Mutations in an antibody Fv modelled against a Burkholderiales protein

The target was a regulator of ribonuclease activity B domain-containing protein from Burkholderiales.

Target sequence: MTVQAQSPVPREQLEQMFANITKQTKWDMSRPMLWGYFFTNKSRPPLEAAAKELSAQGYKVVNIYLSDKDKPNAPDLWWLHVERVEAHSVESLHSRNTELAAFAKRSRLGAYDGMDVGPVAAVNK

Starting Fv, with heavy (H:) and light (L:) chains each numbered sequentially: VH: EVQLQQSGAELVRPGASVKLSCTASGFSIINFRIHWVKQRPEQGLEWIGRIDVFGGDPRYAPKFQDKATITADTSSNTAYLQLSSLTSEDTAVYYCTRSSRSSEPTMDYWGQGTTLTVSS VL: DIQMTQTTSSLSASLGDRVTISCRASQDIRNLLNWYQQKPDGTVKLLIYYASKLQSGVPSRFSGSGSGTDYSLTISNLEQEDIATYFCQQGYAFPKTFGGGTKLEIK

Modelled complex:
Amino acid sequence: MTVQAQSPVPREQLEQMFANITKQTKWDMSRPMLWGYFFTNKSRPPLEAAAKELSAQGYKVVNIYLSDKDKPNAPDLWWLHVERVEAHSVESLHSRNTELAAFAKRSRLGAYDGMDVGPVAAVNK
Amino acid sequence: EVQLQQSGAELVRPGASVKLSCTASGFSIINFRIHWVKQRPEQGLEWIGRIDVFGGDPRYAPKFQDKATITADTSSNTAYLQLSSLTSEDTAVYYCTRSSRSSEPTMDYWGQGTTLTVSS
Amino acid sequence: DIQMTQTTSSLSASLGDRVTISCRASQDIRNLLNWYQQKPDGTVKLLIYYASKLQSGVPSRFSGSGSGTDYSLTISNLEQEDIATYFCQQGYAFPKTFGGGTKLEIK
């Protein structure tokens, strides 16, 4: 029996993202890129615990920060941002998103909120 | 060196539209949020909105929701602010600035500003 | 919207002085408060973030303090280059808002 957490980004959207990046940039997506991964929770301590676990798995912890609020009285929403330099295909990224969503569920976090990508190191040099 | 280079001064007529640009060097805008700020002497500084460039996801202060459109072009490393239905109230200096997607909503580097004059 | 108030709109001081610029938020902003310097030529730089953290490259004569609704920027040992207008800004709640600014002149 396999329990799968749902990825926050449908596979079709990842396909579109890769196509757009290939069309609109000179990046070579087959090479290592700087991938960011984002988690949310209503409180900070579970994200601190998750950050330590992800760091042990080779992610760089970038920050744990409070989201700005939609209204002054809105409840807190905290973010964890981690990064890794690696290569992805659409298939491997979809698998990673599924894995990270499952990690968030096991860790009792509010959500895995997806990923972003950029080039490694000094972009305009 | 991180820089945001803004387009030059604009003189436009009421009712027209204008598109201001903000070109980044020393970083890729796709990794950041790009914000726009309006400065008038009597009104001080007003945050217009920002775009999360990776997702193409703009967000606007309510006052500017129907006035401003923020876009970005990753291939030219440039963000844009379009202002529509211009009036004298839009006469101001406009700054672009950046923030990390993962830090406090802190705008760490600012462009030099673009002066917009709306005159009949 | 969260109102940010800088009651002192202009301030004169002498070289070498210590000055303090105040900023009050209309509600608790949990230290999500930034300070910016705008030089006469229009150049804007971040000085202090998260109420008290010094931005890289900013001289240590600048410091920030406060919590809750009341915050201050302190400039010790004023120098000529400190002629500028200083703005606070909250990042706690949408939309981001700025104080009205405090213009500092050296007499």

All structures and binding effects were computed, not measured.

The first mutant was H:p.Phe54Val/H:p.Arg101Thr. In CDR-H2, H:Phe54 had rested against Met17, Asp116 and Val117 (unprefixed residues are the target's), while H:Arg101 in CDR-H3 had bonded to Tyr65 and Asp116. Predicted affinity decreased, leaving the starting Fv as the current lead. The pose shifted, and the new residues only grazed Gln13 and Trp79, respectively, probably lacking the necessary reach.

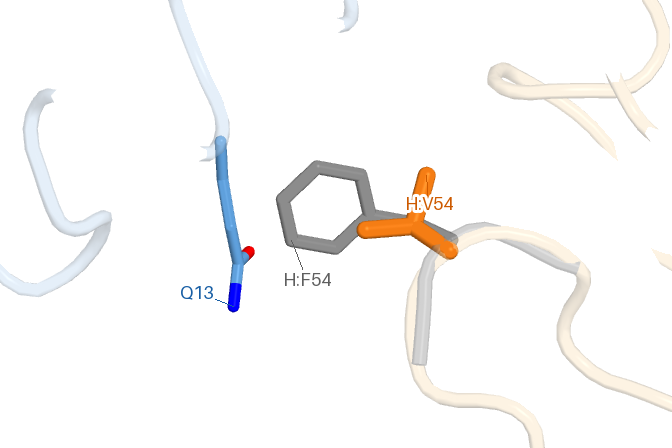
H:p.Phe54Val near Gln13, with the old side chain overlaid in gray, the new one in orange and target residues in blue. The close-ups each come from a single predicted structure, whose polar contacts are dashed; some don't hold up in repeat predictions, and the text doesn't count them.

In H:p.Ile30Leu/L:p.Ala93Asp, the original isoleucine had contacted Trp27, and the alanine had skirted Lys69, Lys71 and Pro72. This mutant was expected to bind about as tightly as the current lead and was not kept. In a shifted pose, H:Leu30 met Met17, apparently trading one hydrophobic contact for another, while L:Asp93 formed no salt bridge.

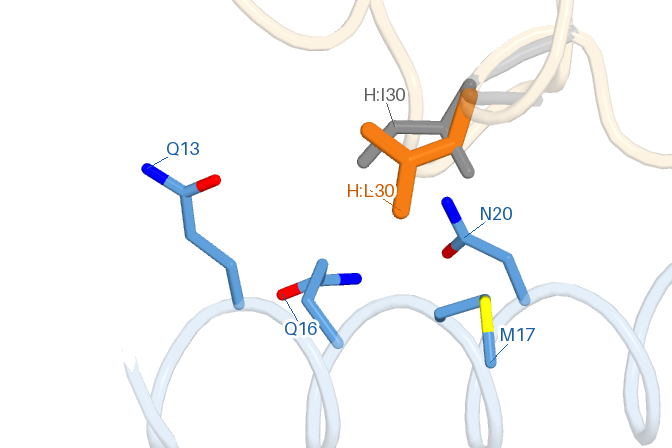
H:p.Ile30Leu beside Gln13, Gln16, Met17 and Asn20.

L:p.Gln27Asn/L:p.Leu32Thr altered CDR-L1 residues that had lain against Pro72 and brushed Leu66, respectively. Modelled binding stayed level, and the current lead stood. Both contacts faded, but L:Ile2 took up Pro72, perhaps compensating.

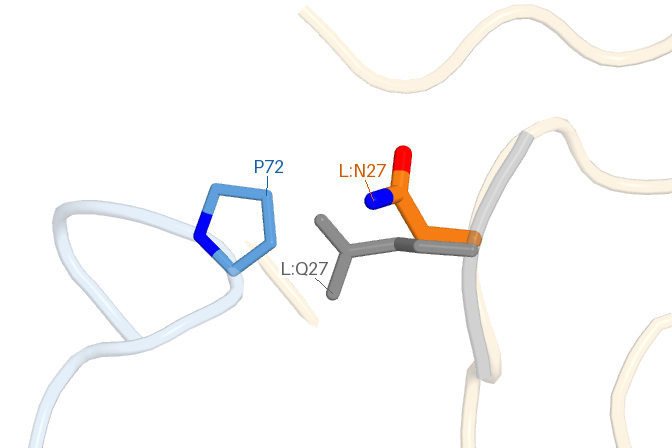
L:p.Gln27Asn beside Pro72.

H:p.Ser28Ile/H:p.Asn31Leu replaced polar CDR-H1 residues, the serine contacting Pro119 and the asparagine lightly touching Val117 through Pro119. The mutant was predicted to bind more tightly and became the current lead. H:Ile28 packed against Ile21, and H:Leu31 against Met17, Asp116 and Val117. H:Arg101 gained Trp79 packing and a salt bridge to Asp113. Covering the nonpolar face of the target helix likely helped, although neither mutation was tested alone.

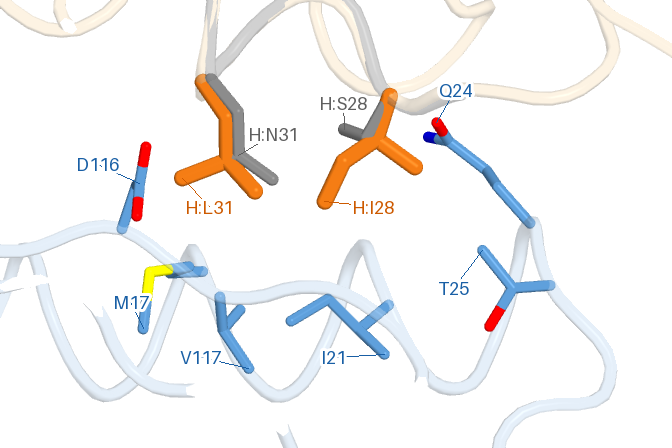
H:p.Ser28Ile/H:p.Asn31Leu among Met17, Ile21, Asp116 and Val117.

H:p.Ile28Tyr/L:p.Phe94Leu changed the Ile21 contact and a CDR-L3 residue that had packed against Asp70 and paired with the Lys69 backbone. Computed affinity decreased, and the mutant was dropped. L:Leu94 preserved the backbone bond but left Asp70. H:Tyr28 moved to Trp27 and Pro119, while H:Ile30 and H:Leu31 lost Met17, suggesting that the ring displaced CDR-H1.

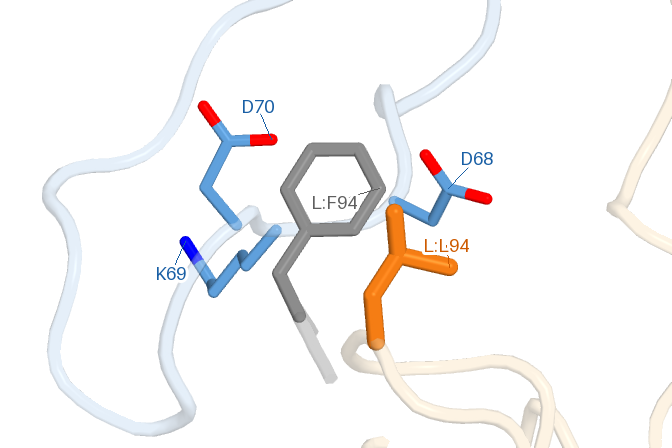
L:p.Phe94Leu beside Asp68, Lys69 and Asp70.

H:p.Ile28Met/H:p.Ile30Asn substituted the isoleucines facing Ile21 and Met17. Far weaker binding was expected than for the current lead, which remained. H:Met28 turned to Trp27, H:Asn30 made only glancing contacts, and H:Leu31 lost Met17 and Asp116. Hydrophobicity alone did not appear sufficient at H:28.

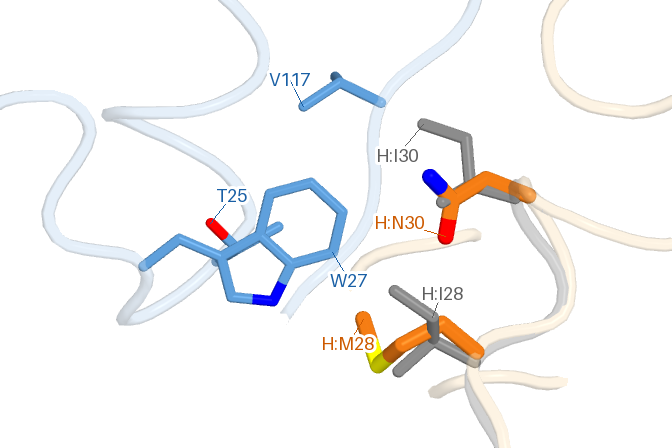
H:p.Ile28Met/H:p.Ile30Asn near Thr25, Trp27 and Val117.

Next came H:p.Ile28Gln/H:p.Arg101Phe/L:p.Gln27Val. The isoleucine had contacted Ile21, and L:Gln27 had grazed Pro72. The arginine had lain against Phe38 and Trp79 while bonding to Tyr65, Asp113 and the Met115 backbone. Modelled binding dropped sharply, and the mutant was discarded. H:Gln28 moved to Thr25 and Trp27, and neither other new residue held a contact. Losing both the helix packing and the arginine's polar network was the likely cause.

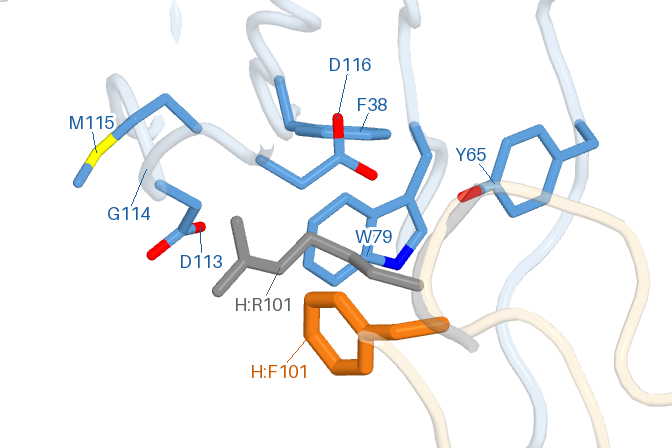
H:p.Arg101Phe with Phe38, Tyr65, Trp79 and Asp113.

H:p.Phe54Ile/H:p.Arg101Tyr/L:p.Tyr92Ala replaced the same arginine, a phenylalanine now resting on Val9 and Gln13, and a tyrosine packed and backbone-bonded to Lys69. The mutant was predicted to bind less tightly than the current lead and was set aside. The pose shifted, with H:Ile54 retaining only Gln13, H:Tyr101 only Trp79, and L:Ala92 scarcely reaching Lys69. Tyrosine could mimic some of arginine's packing but not its charge, one plausible contribution.

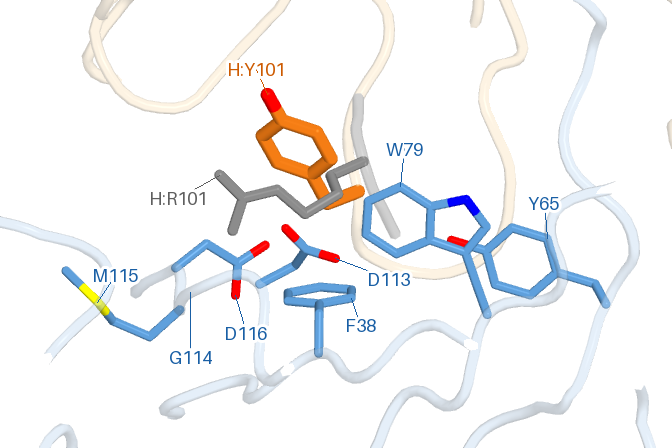
H:p.Arg101Tyr with Phe38, Tyr65, Trp79 and Asp113.

H:p.Phe54Val/L:p.Gln27Asn again altered the Val9 and Gln13 contact and the faint one with Pro72. Predicted affinity decreased, so the current lead was retained. H:Val54 only brushed Gln13, L:Asn27 was disengaged, and H:Arg101 lost its Tyr65 bond and Asp113 salt bridge. Since L:Asn27 had appeared in a neutral mutant, removing the aromatic ring was the likelier cause.

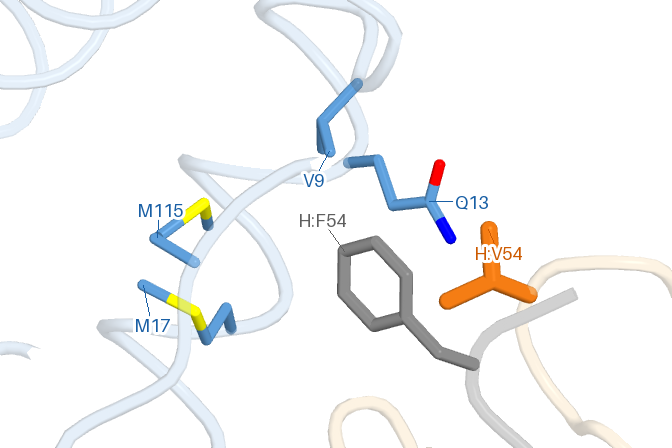
H:p.Phe54Val near Val9, Gln13, Met17 and Met115.

H:p.Ile28Phe/H:p.Ser102Thr/L:p.Lys96Leu changed residues that had engaged Ile21, Phe38 and, through a salt bridge, Asp68. Much weaker binding was expected, and none was carried forward. In a shifted pose, H:Thr102 added contacts with Asn63, Tyr65 and His81, but H:Phe28 moved to Pro119, CDR-H1 released Met17, and L:Leu96 had no partner. These losses presumably outweighed the gains.

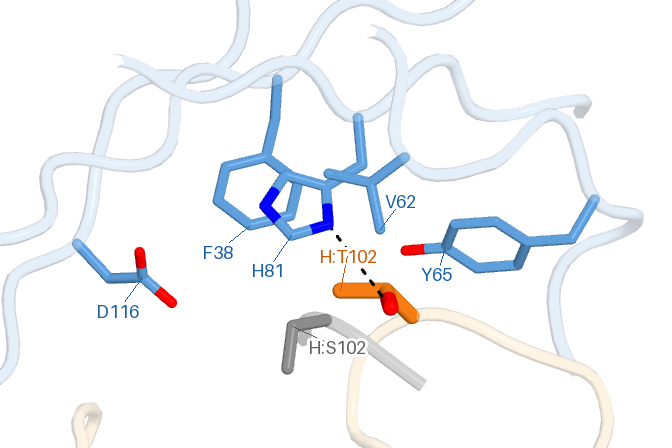
H:p.Ser102Thr beside Phe38, Tyr65 and His81.

In H:p.Leu31Lys/H:p.Ser102Gly/L:p.Gly91Asp, the leucine had covered Met17, Asp116 and Val117, the serine had contacted Phe38, and the glycine had skirted Asp68. Computed binding dropped, leaving the current lead unchanged. H:Lys31 kept only Asp116, without a salt bridge, H:Gly102 lost Phe38, and L:Asp91 put negative charge beside Asp68. Both lost packing and repulsion may have contributed.

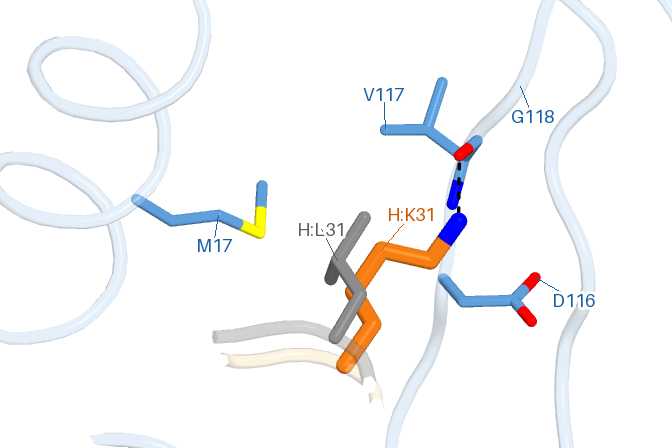
H:p.Leu31Lys near Met17, Asp116 and Val117.

L:p.Arg30Asn/L:p.Leu32Val/L:p.Ala93Thr replaced an arginine that had contacted Leu66 and paired with Asp76, a leucine grazing Leu66, and an alanine now nestled against Lys69, Lys71 and Pro72. The mutant was predicted to bind less tightly and was not adopted. L:Asn30 kept Leu66 and L:Val32 packed against Leu66 and Asp68, but L:Thr93 disengaged. Loss of the Asp76 salt bridge and of the backbone bond from L:Tyr92 to Lys69 offered a likely explanation.

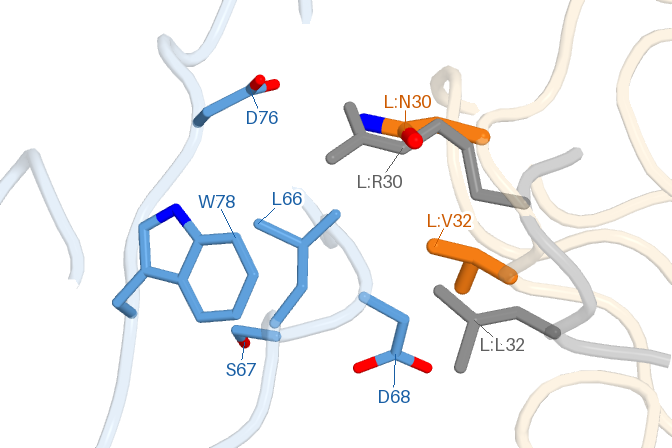
L:p.Arg30Asn/L:p.Leu32Val near Leu66, Asp68 and Asp76.

H:p.Ile30Val/L:p.Gln27Thr shortened residues that had contacted Met17 and brushed Pro72. Predicted affinity was about maintained, and the current lead stayed. Neither new residue held a contact, suggesting that both positions were peripheral.

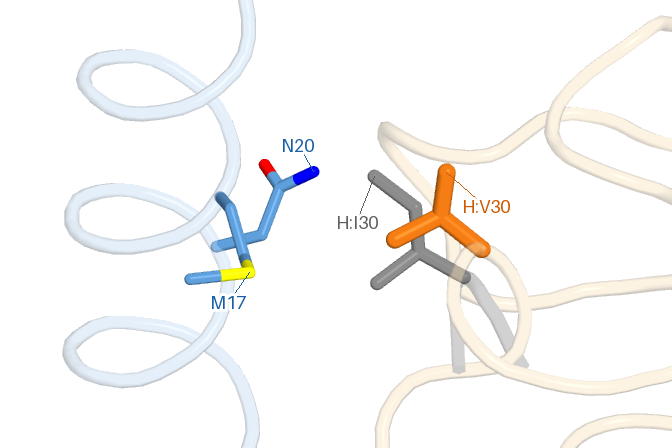
H:p.Ile30Val near Met17 and Asn20.

H:p.Glu104Leu/H:p.Met107Leu/L:p.Phe94Leu changed a CDR-H3 glutamate grazing Tyr65, a methionine without stable target contact, and the phenylalanine at Lys69 and Asp70. Tighter binding was expected, and this mutant became the current lead. H:Leu104 packed against Trp79, H:Leu107 remained unengaged, and L:Leu94 preserved its predecessor's contacts. H:Arg33 gained a salt bridge to Asp68. Replacing an acid with a hydrophobe near this aromatic and acidic surface plausibly helped, though that change was not isolated.

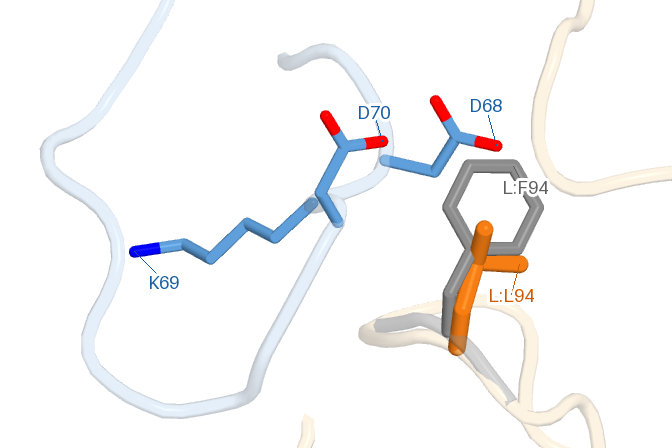
L:p.Phe94Leu with Asp68, Lys69 and Asp70.

H:p.Leu31Asn/H:p.Val53Thr/H:p.Leu104Glu reverted the leucines at Met17 and Trp79 and changed a valine without stable target contact. Modelled binding fell steeply, so the current lead was kept. H:Asn31 retained Asp116 but lost Met17, and H:Thr53 stayed unengaged. H:Glu104 hydrogen-bonded to Ser67 and Trp79 but lay close to Asp68, which lost its bridge to H:Arg33. The new bonds apparently could not offset repulsion and lost packing.

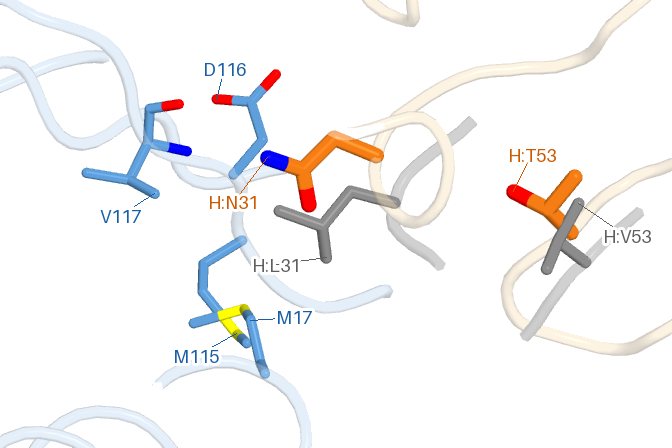
H:p.Leu31Asn/H:p.Val53Thr near Met17, Met115, Asp116 and Val117.

H:p.Gly55His/L:p.Lys96Tyr replaced a CDR-H2 glycine lacking stable target contact and the lysine paired with Asp68. The mutant was predicted to bind more tightly and became the current lead. H:His55 hydrogen-bonded to Asp113, and L:Tyr96 both packed against and hydrogen-bonded to Asp68. With H:Arg33 supplying a countercharge, a neutral donor may have sufficed at L:96, though either mutation could have driven the gain.

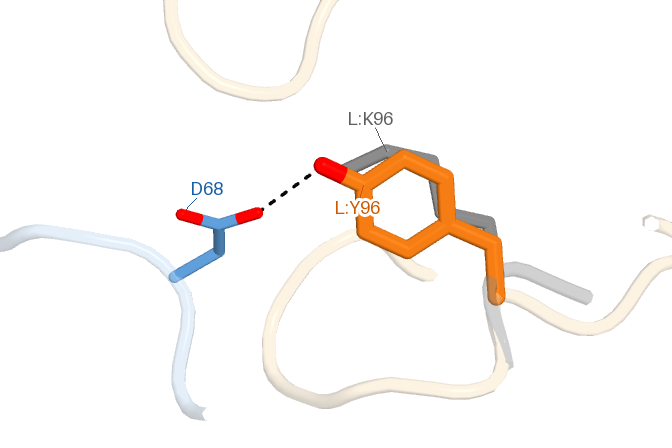
L:p.Lys96Tyr beside Asp68.

This mutant was the best overall, with a confidently modelled interface and far stronger predicted binding than the starting Fv. It carried H:p.Ser28Ile/H:p.Asn31Leu/H:p.Gly55His/H:p.Glu104Leu/H:p.Met107Leu/L:p.Phe94Leu/L:p.Lys96Tyr.

Final sequence: VH: EVQLQQSGAELVRPGASVKLSCTASGFIIILFRIHWVKQRPEQGLEWIGRIDVFHGDPRYAPKFQDKATITADTSSNTAYLQLSSLTSEDTAVYYCTRSSRSSLPTLDYWGQGTTLTVSS VL: DIQMTQTTSSLSASLGDRVTISCRASQDIRNLLNWYQQKPDGTVKLLIYYASKLQSGVPSRFSGSGSGTDYSLTISNLEQEDIATYFCQQGYALPYTFGGGTKLEIK

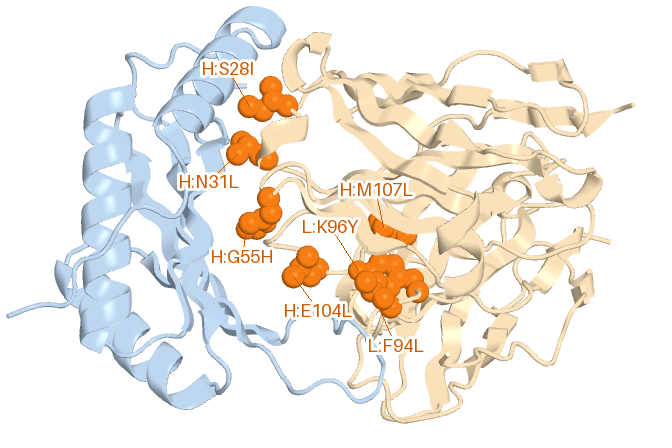
The final complex, with the target pale blue, the binder pale orange and side chains differing from the start as orange spheres.

Although mutations were always tested in combination, the predictions favored branched aliphatic residues at H:28, H:31 and H:104, covering Ile21, Met17 and Trp79, and phenylalanine at H:54 against Val9 and Met115. The target's aspartates favored cations or hydrogen-bond donors: H:Arg101 and H:His55 at Asp113, H:Arg33 and L:Tyr96 at Asp68, H:Arg59 at Asp70, and L:Arg30 at Asp76. Backbone bonds from L:92 and L:94 held Lys69, while L:27 and aliphatic exchanges at H:30 appeared tolerant. The predictions disfavored aromatic or long flexible residues at H:28, polar residues at H:31, smaller side chains at H:54, replacement of H:Arg101, and acidic residues near Asp68.